Designing a nanobody against Leptospira cytochrome c

How can a binder cover an oily surface without stranding the polar groups within it? This site on cytochrome c from Leptospira mixes aromatic rings, leucines and prolines with glutamate, glutamine and lysine. Burying nonpolar atoms is generally favorable, whereas polar groups that lose their water need new partners.

The target sequence is: MIETQKEKRFRFLFVFFLLSASSILQNCSLAEDAELKKGREIFEKYCVLCHGSEGLGNGKLANGKNVRPANLQISRLTDEQKYQIITKGGQAVGRSSFMPPWGLEFSQSDLKSLVLYINTLKKQ

The starting nanobody is: EVQLVESGGGLVQAGGSLGLSCSASGLLVILSSMGWYRQAPGKQREFVARISITGNIKYADTVKGRFTISRDNAKNTVYLQMNSLKPEDTAVYYCSSPPTVNSNYWGQGTLVTVSS

In silico complex, binder last:
């Protein structure tokens, strides 16, 4: 056993650094999961009624007449555009009055989480 | 186009009860913040009650315990049940969405007169 004290300290510092880096990565993943969870909860409780559970625009309240929700899986809108429509409602952005404004119901961070969740609906 | 239509106003004796309705078209009550304001002669319009999209309810202090806001989503209608009415409840009652002083949508109003 012929390691110098510098080599032992370096190996301890290197191992400690690797363990610290792993904890940081794990905490970031848990925060993303928690954020998506909030967005999912909002979507499932309030958005599914019109957009459907898969975001196809085929929810219970869609009637093929005046309540014609967007198919979120094929949306070409940016995250900011989605955020503005959800926050201000459809009429305020020149769209349907049947898409209500959610800005008074949920915080800005909650609505950003909702946009993140909507983005996960992408594929058919 | 959004349209809100109040009904159920009338003359009632103090201590009595009256139920107001607000029928909506052009929006979905289940997905709208809805509320009631009132305006007595010579006074400013004042908040009475609201129900948010998420179901949170608020009342003006002057009506708490006497008035109840509710909705029937299948009928696209909001209600205001008014009990233990007082002469000072005499006003034109307006349905609104959203229920703020700067609301985009107002009904025509329904007159409630409470006689002593």
């Amino acid at each position: 056993m012929i390691e110098t004290q510098k080599e032992k300290r370096f190996r301890f510092l290197f191992v400690f650094f690797l363990l610290s880096a792993s904890s940081i990565l794990q905490n970031c993943s848990l925060a993303e999961d928690a954020e998506l969870k909030k967005g999912r909860e909002i979507f499932e409780k309030y958005c599914v009624l019109c957009h459907g559970s898969e975001g196809l625009g085929n929810g219970k309240l869609a009637n093929g007449k005046n309540v014609r929700p967007a198919n979120l899986q094929i949306s070409r809108l940016t995250d900011e555009q989605k955020y503005q429509i959800i926050t201000k409602g459809g009429q305020a952005v020149g769209r349907s009055s049947f898409m209500p404004p959610w800005g008074l119901e949920f915080s800005q961070s909650d609505l950003k989480s909702l946009v993140l969740y909507i983005n996960t609906l992408k594929k058919q | 186009e959004v349209q809100l239509v109040e009904s159920g106003g009338g003359l009632v004796q103090a201590g009595g009860s009256l139920g107001l309705s607000c029928s909506a078209s052009g929006l979905l009550v289940i997905l709208s913040s809805m509320g009631w304001y009132r305006q007595a002669p010579g006074k400013q319009r004042e908040f009475v009650a609201r129900i948010s999209i998420t179901g949170n309810i608020k009342y003006a202090d002057t009506v708490k315990g006497r008035f109840t806001i509710s909705r029937d989503n299948a009928k696209n209608t909001v209600y205001l049940q008014m009990n233990s009415l007082k002469p000072e409840d005499t006003a034109v009652y307006y349905c609104s969405s959203p229920p703020t002083v700067n609301s985009n949508y107002w009904g025509q109003g329904t007159l409630v007169t409470v006689s002593s």

All structures and binding changes described here are computed predictions, not experimental observations. Numbering runs sequentially along each chain, and residues belong to the binder unless marked as the target's. Each trial starts from the baseline, the best design so far.

1. What happens on changing Ile53 to His? This CDR2 residue rests against target Pro100, Trp102 and Glu105, with a backbone hydrogen bond to that glutamate. Predicted binding is weaker. No reliable binding arrangement emerges, perhaps because a polar ring poorly replaces a branched hydrocarbon here.

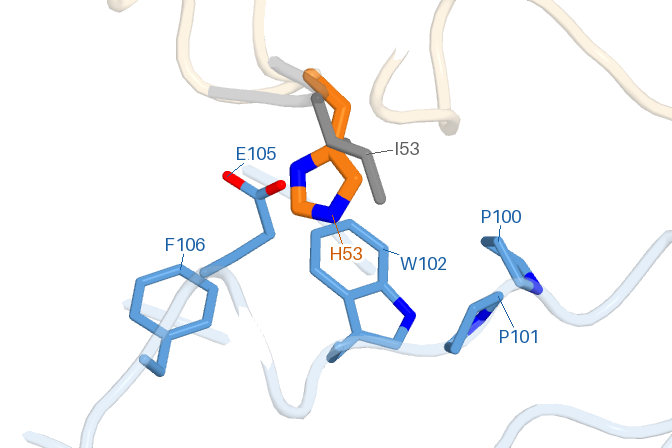
Ile53 to His near target Pro100, Trp102 and Glu105, with the old side chain gray, the new one orange and target residues blue. The close-ups each come from a single predicted structure, whose polar contacts are dashed; the description keeps to bonds found in a majority of the models.

2. What about Leu27 to Lys with Tyr105 to Phe? Leu27 in CDR1 grazes target Phe98, and Tyr105 in CDR3 lies against target Gln91. The pair ranks lower. Its placement is uncertain, and the added charge cannot be separated from the lost hydroxyl.

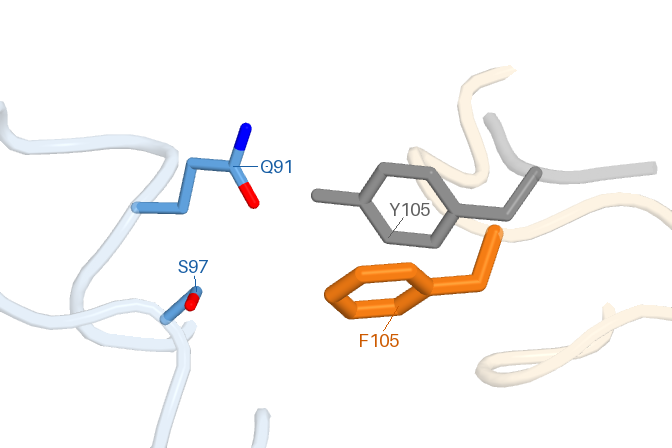
Tyr105 to Phe near target Gln91 and Ser97.

3. How does CDR2 respond to Ile53 to Lys with Thr54 to Ile? Ile53 meets target Pro100, Trp102 and Glu105, while Thr54 touches target Tyr46 and Phe106 and makes two hydrogen bonds to the same glutamate. The predicted effect is negative. The complex cannot be modelled confidently. Burying lysine may be costly even beside a glutamate, but either swap could be responsible.

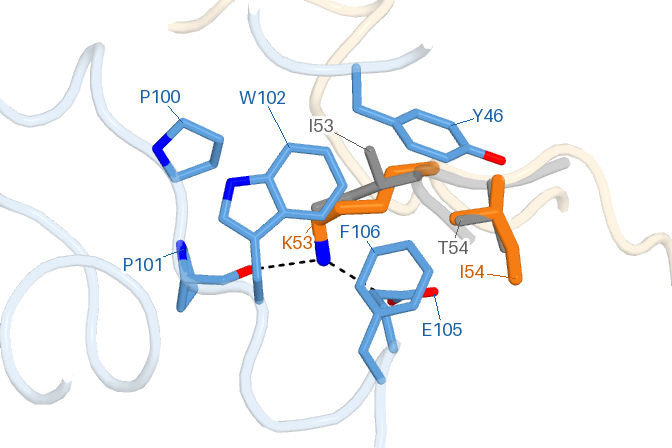
Ile53 to Lys and Thr54 to Ile near target Tyr46, Trp102, Glu105 and Phe106.

4. What follows from Ser33 to Ala? This CDR1 serine hydrogen-bonds to target Glu105. The swap is predicted to improve binding and joins the baseline. Alanine only brushes the glutamate, so contacts do not explain the gain. Possibly the old bond did not repay the cost of stripping water from its partners.

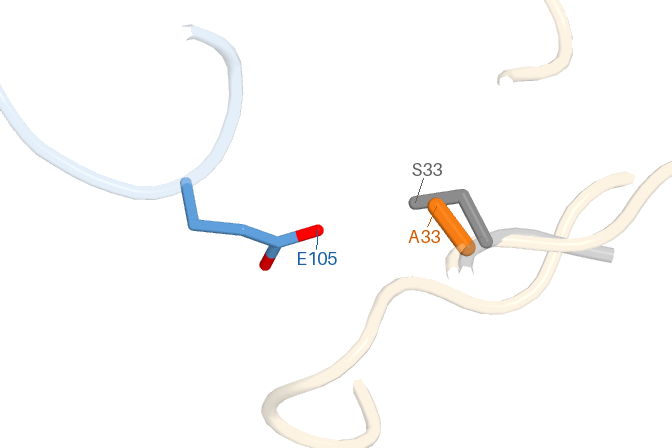
Ser33 to Ala beside target Glu105.

5. How does Leu28 to Phe fare? The leucine, in CDR1, sits against target Val67 and Phe98. Predicted binding is stronger, and Phe28 is carried forward. The ring keeps both contacts and also reaches target Cys50 and Leu61, suggesting that it covers this hydrophobic patch more fully.

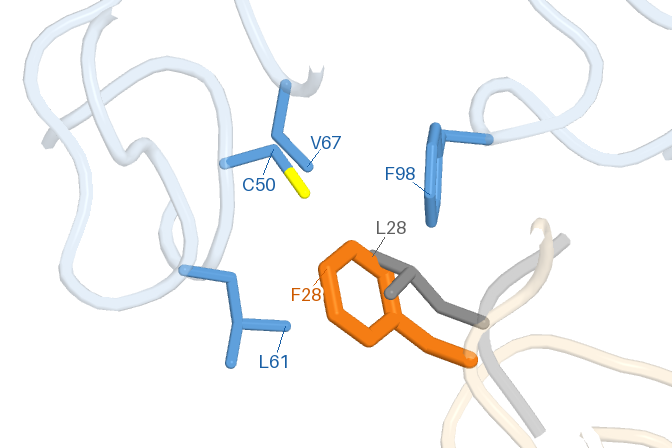
Leu28 to Phe among target Cys50, Leu61, Val67 and Phe98.

6. What comes of Ser52 to Gly with Pro98 to Val? Ser52 in CDR2 hydrogen-bonds to target Glu105, while Pro98 in CDR3 has no steady partner. The pair is predicted to impair binding severely. Gly52 loses the bond, and Val98 only skims target Pro101 and Leu104. Both swaps allow more backbone freedom, which may loosen the loops.

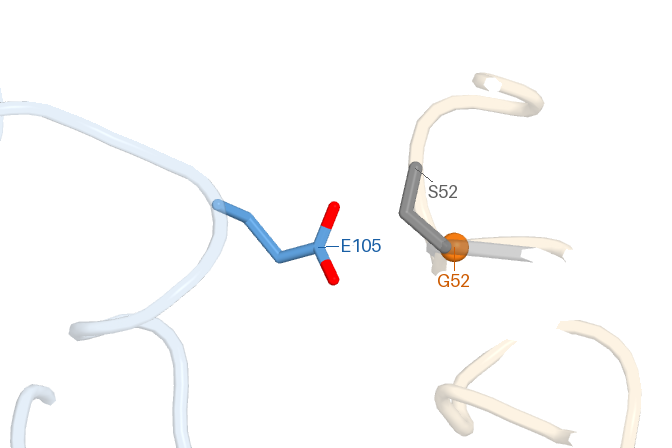
Ser52 to Gly beside target Glu105.

7. What does Phe28 to Trp do? The phenylalanine contacts target Cys50, Leu61, Val67 and Phe98. The variant ranks far lower. Of these partners, tryptophan keeps only Leu61 and Phe98. Its larger ring may be hard to seat within this baseline's interface.

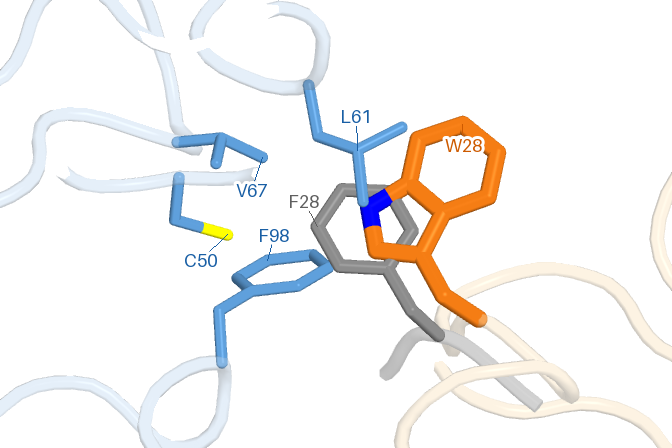
Phe28 to Trp among target Cys50, Leu61, Val67 and Phe98.

8. And Leu27 to Ser with Phe28 to His? Leu27 lightly touches target Ser97 and Phe98, and Phe28 covers the hydrophobic patch around target Leu61. Predicted binding is much weaker. No dependable pose is found. Both swaps make CDR1 more polar, which probably suits the patch poorly, though neither is tested alone.

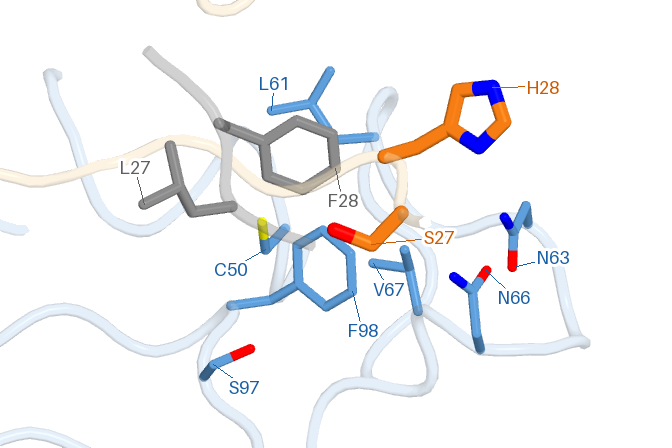
Leu27 to Ser and Phe28 to His, laid onto the earlier design's pose, near target Cys50, Leu61, Val67 and Phe98.

9. What results from Gly26 to Val with Ile53 to Lys? Gly26 in CDR1 makes a backbone hydrogen bond to target Ser97, and Ile53 lies against target Pro100, Trp102 and Glu105. The predicted effect is strongly negative. The binder has no convincing placement. Valine may strain a backbone shape that glycine allows, or lysine may bring charge onto a largely nonpolar surface.

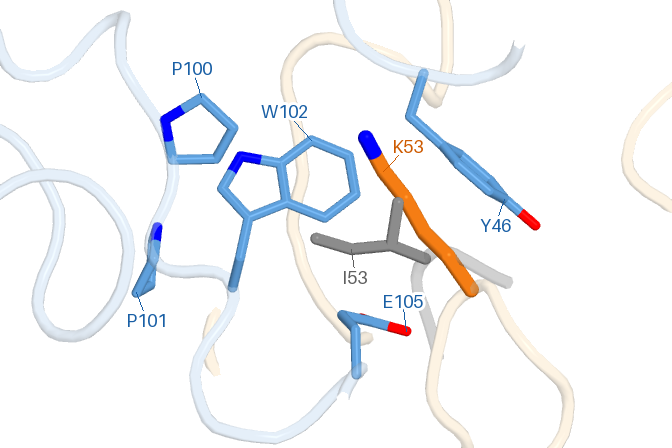
Ile53 to Lys near target Tyr46, Pro100, Trp102 and Glu105.

10. What is the effect of Val101 to Leu? This CDR3 valine makes no lasting target contact. Predicted binding is about the same, so the baseline keeps valine. Leucine finds no partner either, which probably explains the indifference.

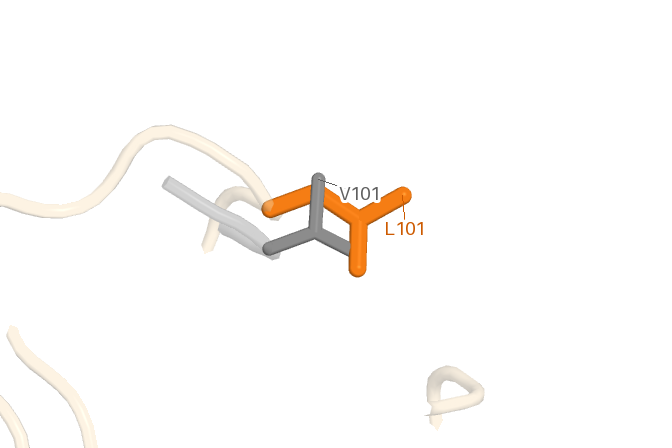
Val101 to Leu, with no target residue close enough to draw.

11. How does Thr54 to Phe play out? The threonine touches target Tyr46 and Phe106 and hydrogen-bonds to target Glu105. The swap is predicted to diminish binding sharply. Phenylalanine touches all three but makes neither of the hydrogen bonds. Although Pro98 gains target Leu104, Leu31 loses target Leu49 and Ile53 loses target Pro100, suggesting that the bulky ring unseats its neighbors.

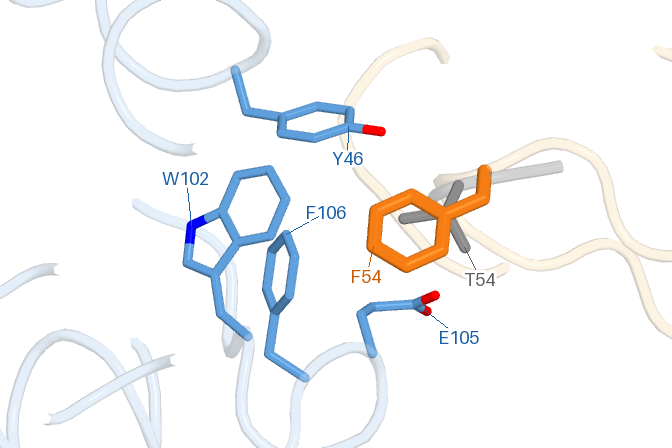
Thr54 to Phe near target Tyr46, Trp102, Glu105 and Phe106.

12. What about Ile30 to Arg with Pro99 to Lys? Ile30 in CDR1 grazes target Leu49 and Leu61, while Pro99 in CDR3 has no steady contact. The pair is predicted to boost binding, and both swaps enter the baseline. Arg30 lies against target Tyr46 and Leu49, and Lys99 against target Gln91. Pro98 and Val101 now reach target Leu104 and Thr100 meets target Ala92, although Thr54 loses its side-chain bond to target Glu105. Replacing proline may let CDR3 settle onto the target, but this trial alone cannot divide the credit.

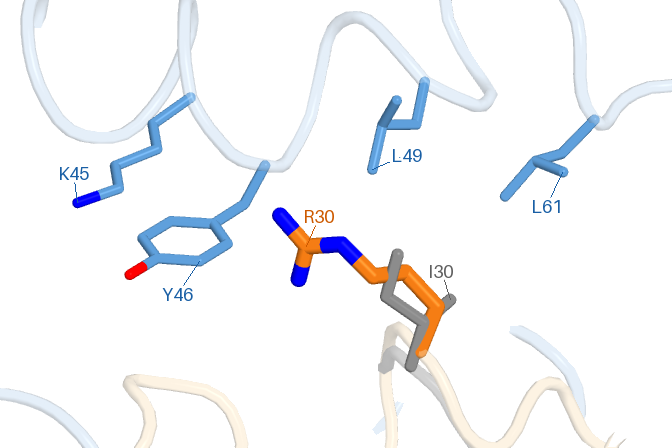
Ile30 to Arg near target Lys45, Tyr46, Leu49 and Leu61.

13. What happens with Leu31 to Gly? This CDR1 leucine nestles against target Tyr46, Leu49 and Trp102. Predicted binding is far weaker. Glycine merely brushes target Pro100, and both Arg30 and Ile53 lose target Tyr46. Leucine seems to fill a hydrophobic space and support the contacts around it.

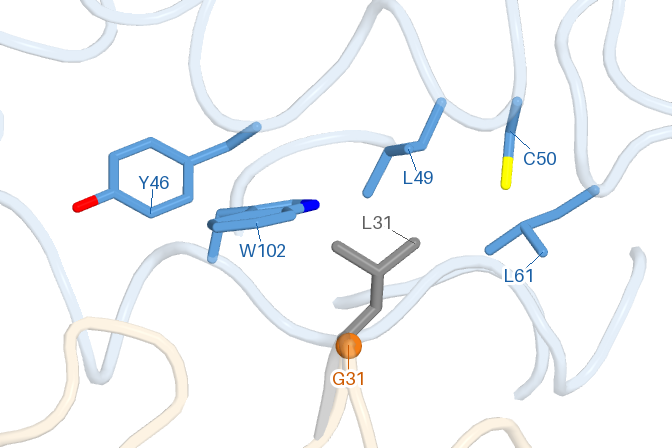
Leu31 to Gly near target Tyr46, Leu49 and Trp102.

14. How does Ser52 to Arg fare? In this baseline the serine only just reaches target Glu105. The variant ranks about level and is not kept. Arginine rests against the glutamate without a modelled salt bridge, so neighboring opposite charges need not bring a gain.

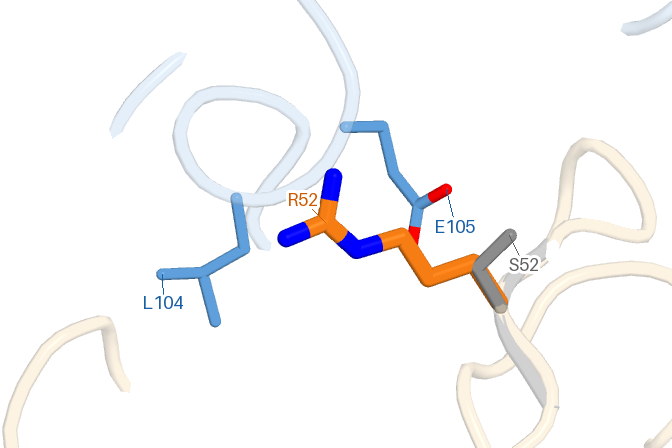
Ser52 to Arg near target Leu104 and Glu105.

15. What does Phe28 to Trp do with Arg30 and Lys99 present? Phe28 still contacts target Cys50, Leu61, Val67 and Phe98. Predicted binding is essentially unchanged, and phenylalanine stays. Tryptophan again misses target Cys50 but now holds target Val67, while Pro98 gains target Pro101. The contrast with trial 7 suggests that tolerance for a larger ring depends on the rest of the interface.

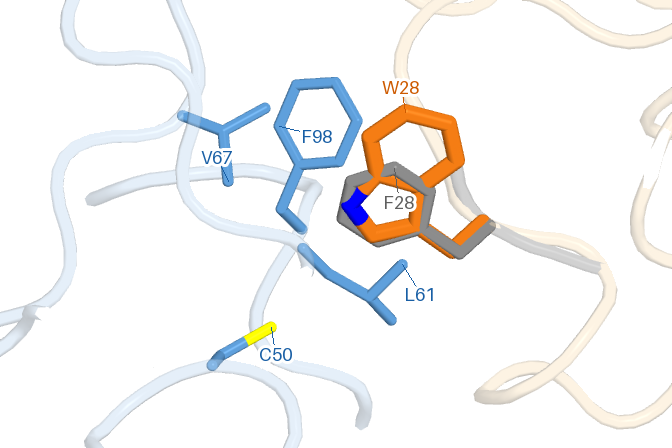
Phe28 to Trp among target Cys50, Leu61, Val67 and Phe98.

16. What follows from Leu27 to Trp with Tyr105 to Ser? Leu27 skims target Ser97 and Phe98, and Tyr105 now hydrogen-bonds to target Gln91. The pair ranks much lower. Ser105 has no steady partner, and the binder shifts. Trp27 settles on target Val67 and Phe98, while Phe28 loses target Cys50 and Val67 and Gly26 loses its bond to target Ser97. New hydrogen bonds from Ser52 and Thr54 to target Glu105 apparently cannot compensate.

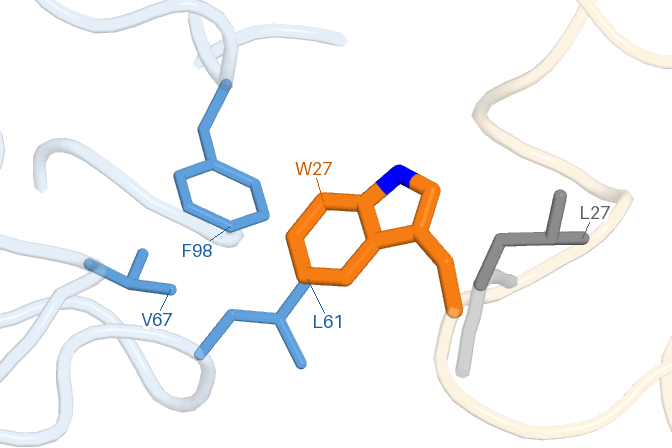
Leu27 to Trp near target Leu61, Val67 and Phe98, with the old binder laid onto the new pose.

17. And Leu27 to Phe with Ile53 to Leu? Leu27 grazes target Ser97 and Phe98, and Ile53 meets target Tyr46, Pro100, Trp102 and Glu105. The pair is predicted to impair binding greatly. Both new residues keep the old contacts, yet Arg30 loses target Tyr46 and Leu31 loses target Trp102. A change of shape at either position may disturb nearby packing.

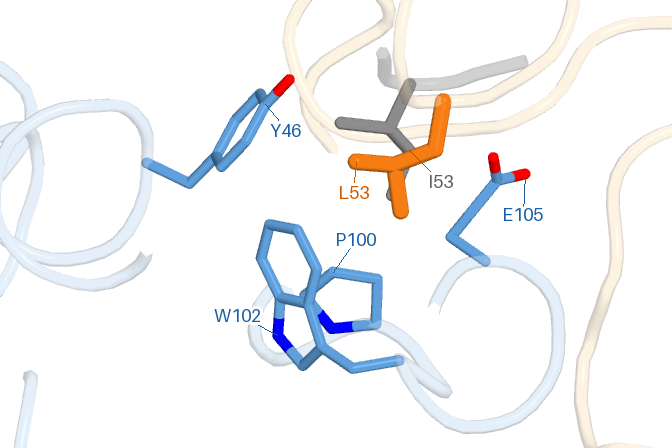
Ile53 to Leu near target Tyr46, Pro100, Trp102 and Glu105.

18. What comes of returning Arg30 to Ile? The arginine lies against target Tyr46 and Leu49. The predicted effect is roughly neutral, and the baseline keeps arginine. Isoleucine holds only target Leu49. Since Lys99 remains, the gain in trial 12 probably comes mainly from Pro99 to Lys.

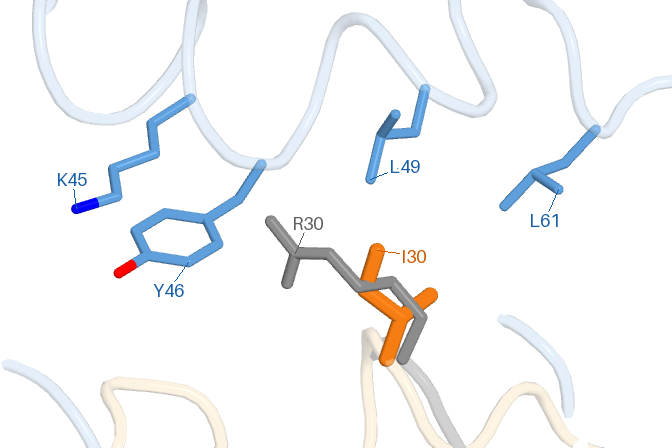
Arg30 to Ile near target Lys45, Tyr46, Leu49 and Leu61.

The best design is the one from trial 12, combining Leu28 to Phe, Ile30 to Arg, Ser33 to Ala and Pro99 to Lys. Its interface is modelled with confidence, and its predicted binding is far stronger than the starting nanobody's.

Its sequence is: EVQLVESGGGLVQAGGSLGLSCSASGLFVRLSAMGWYRQAPGKQREFVARISITGNIKYADTVKGRFTISRDNAKNTVYLQMNSLKPEDTAVYYCSSPKTVNSNYWGQGTLVTVSS

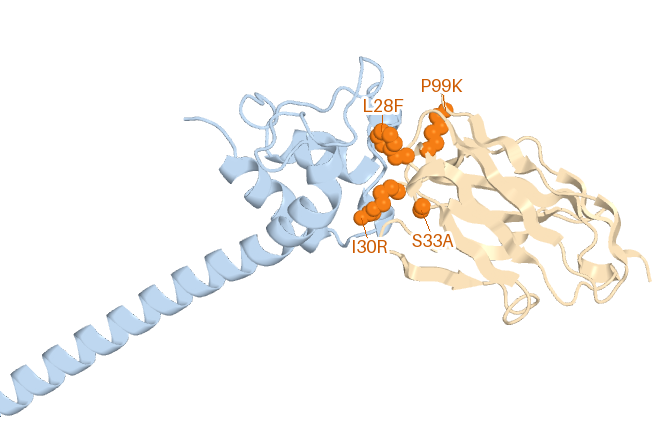
The final complex, with the target pale blue, the binder pale orange and side chains that differ from the start as orange spheres.

The predictions favor a closely fitted hydrophobic center. Phenylalanine at position 28 covers target Cys50, Leu61, Val67 and Phe98, while leucine at 31 and isoleucine at 53 share target Tyr46 and Trp102. Glycine at 26 and a compact threonine at 54 join Ile53 in making backbone hydrogen bonds, to target Ser97 from the first and target Glu105 from the other two. Alanine is preferred to serine at 33, so not every hydrogen bond is worth keeping.

In CDR3, the predictions favor lysine over proline at 99, with the loop lying along target Gln91, Ala92 and Leu104 and Tyr105 bonded to that glutamine. Position 30 accepts arginine or isoleucine, and position 52 serine or arginine. The swaps to avoid are glycine at 31, histidine at 53 and phenylalanine at 54, while tryptophan at 28 is neutral at best. Polar residues at 28, lysine at 53 and changes at 27 or 105 also look unfavorable, though that evidence comes only from paired swaps.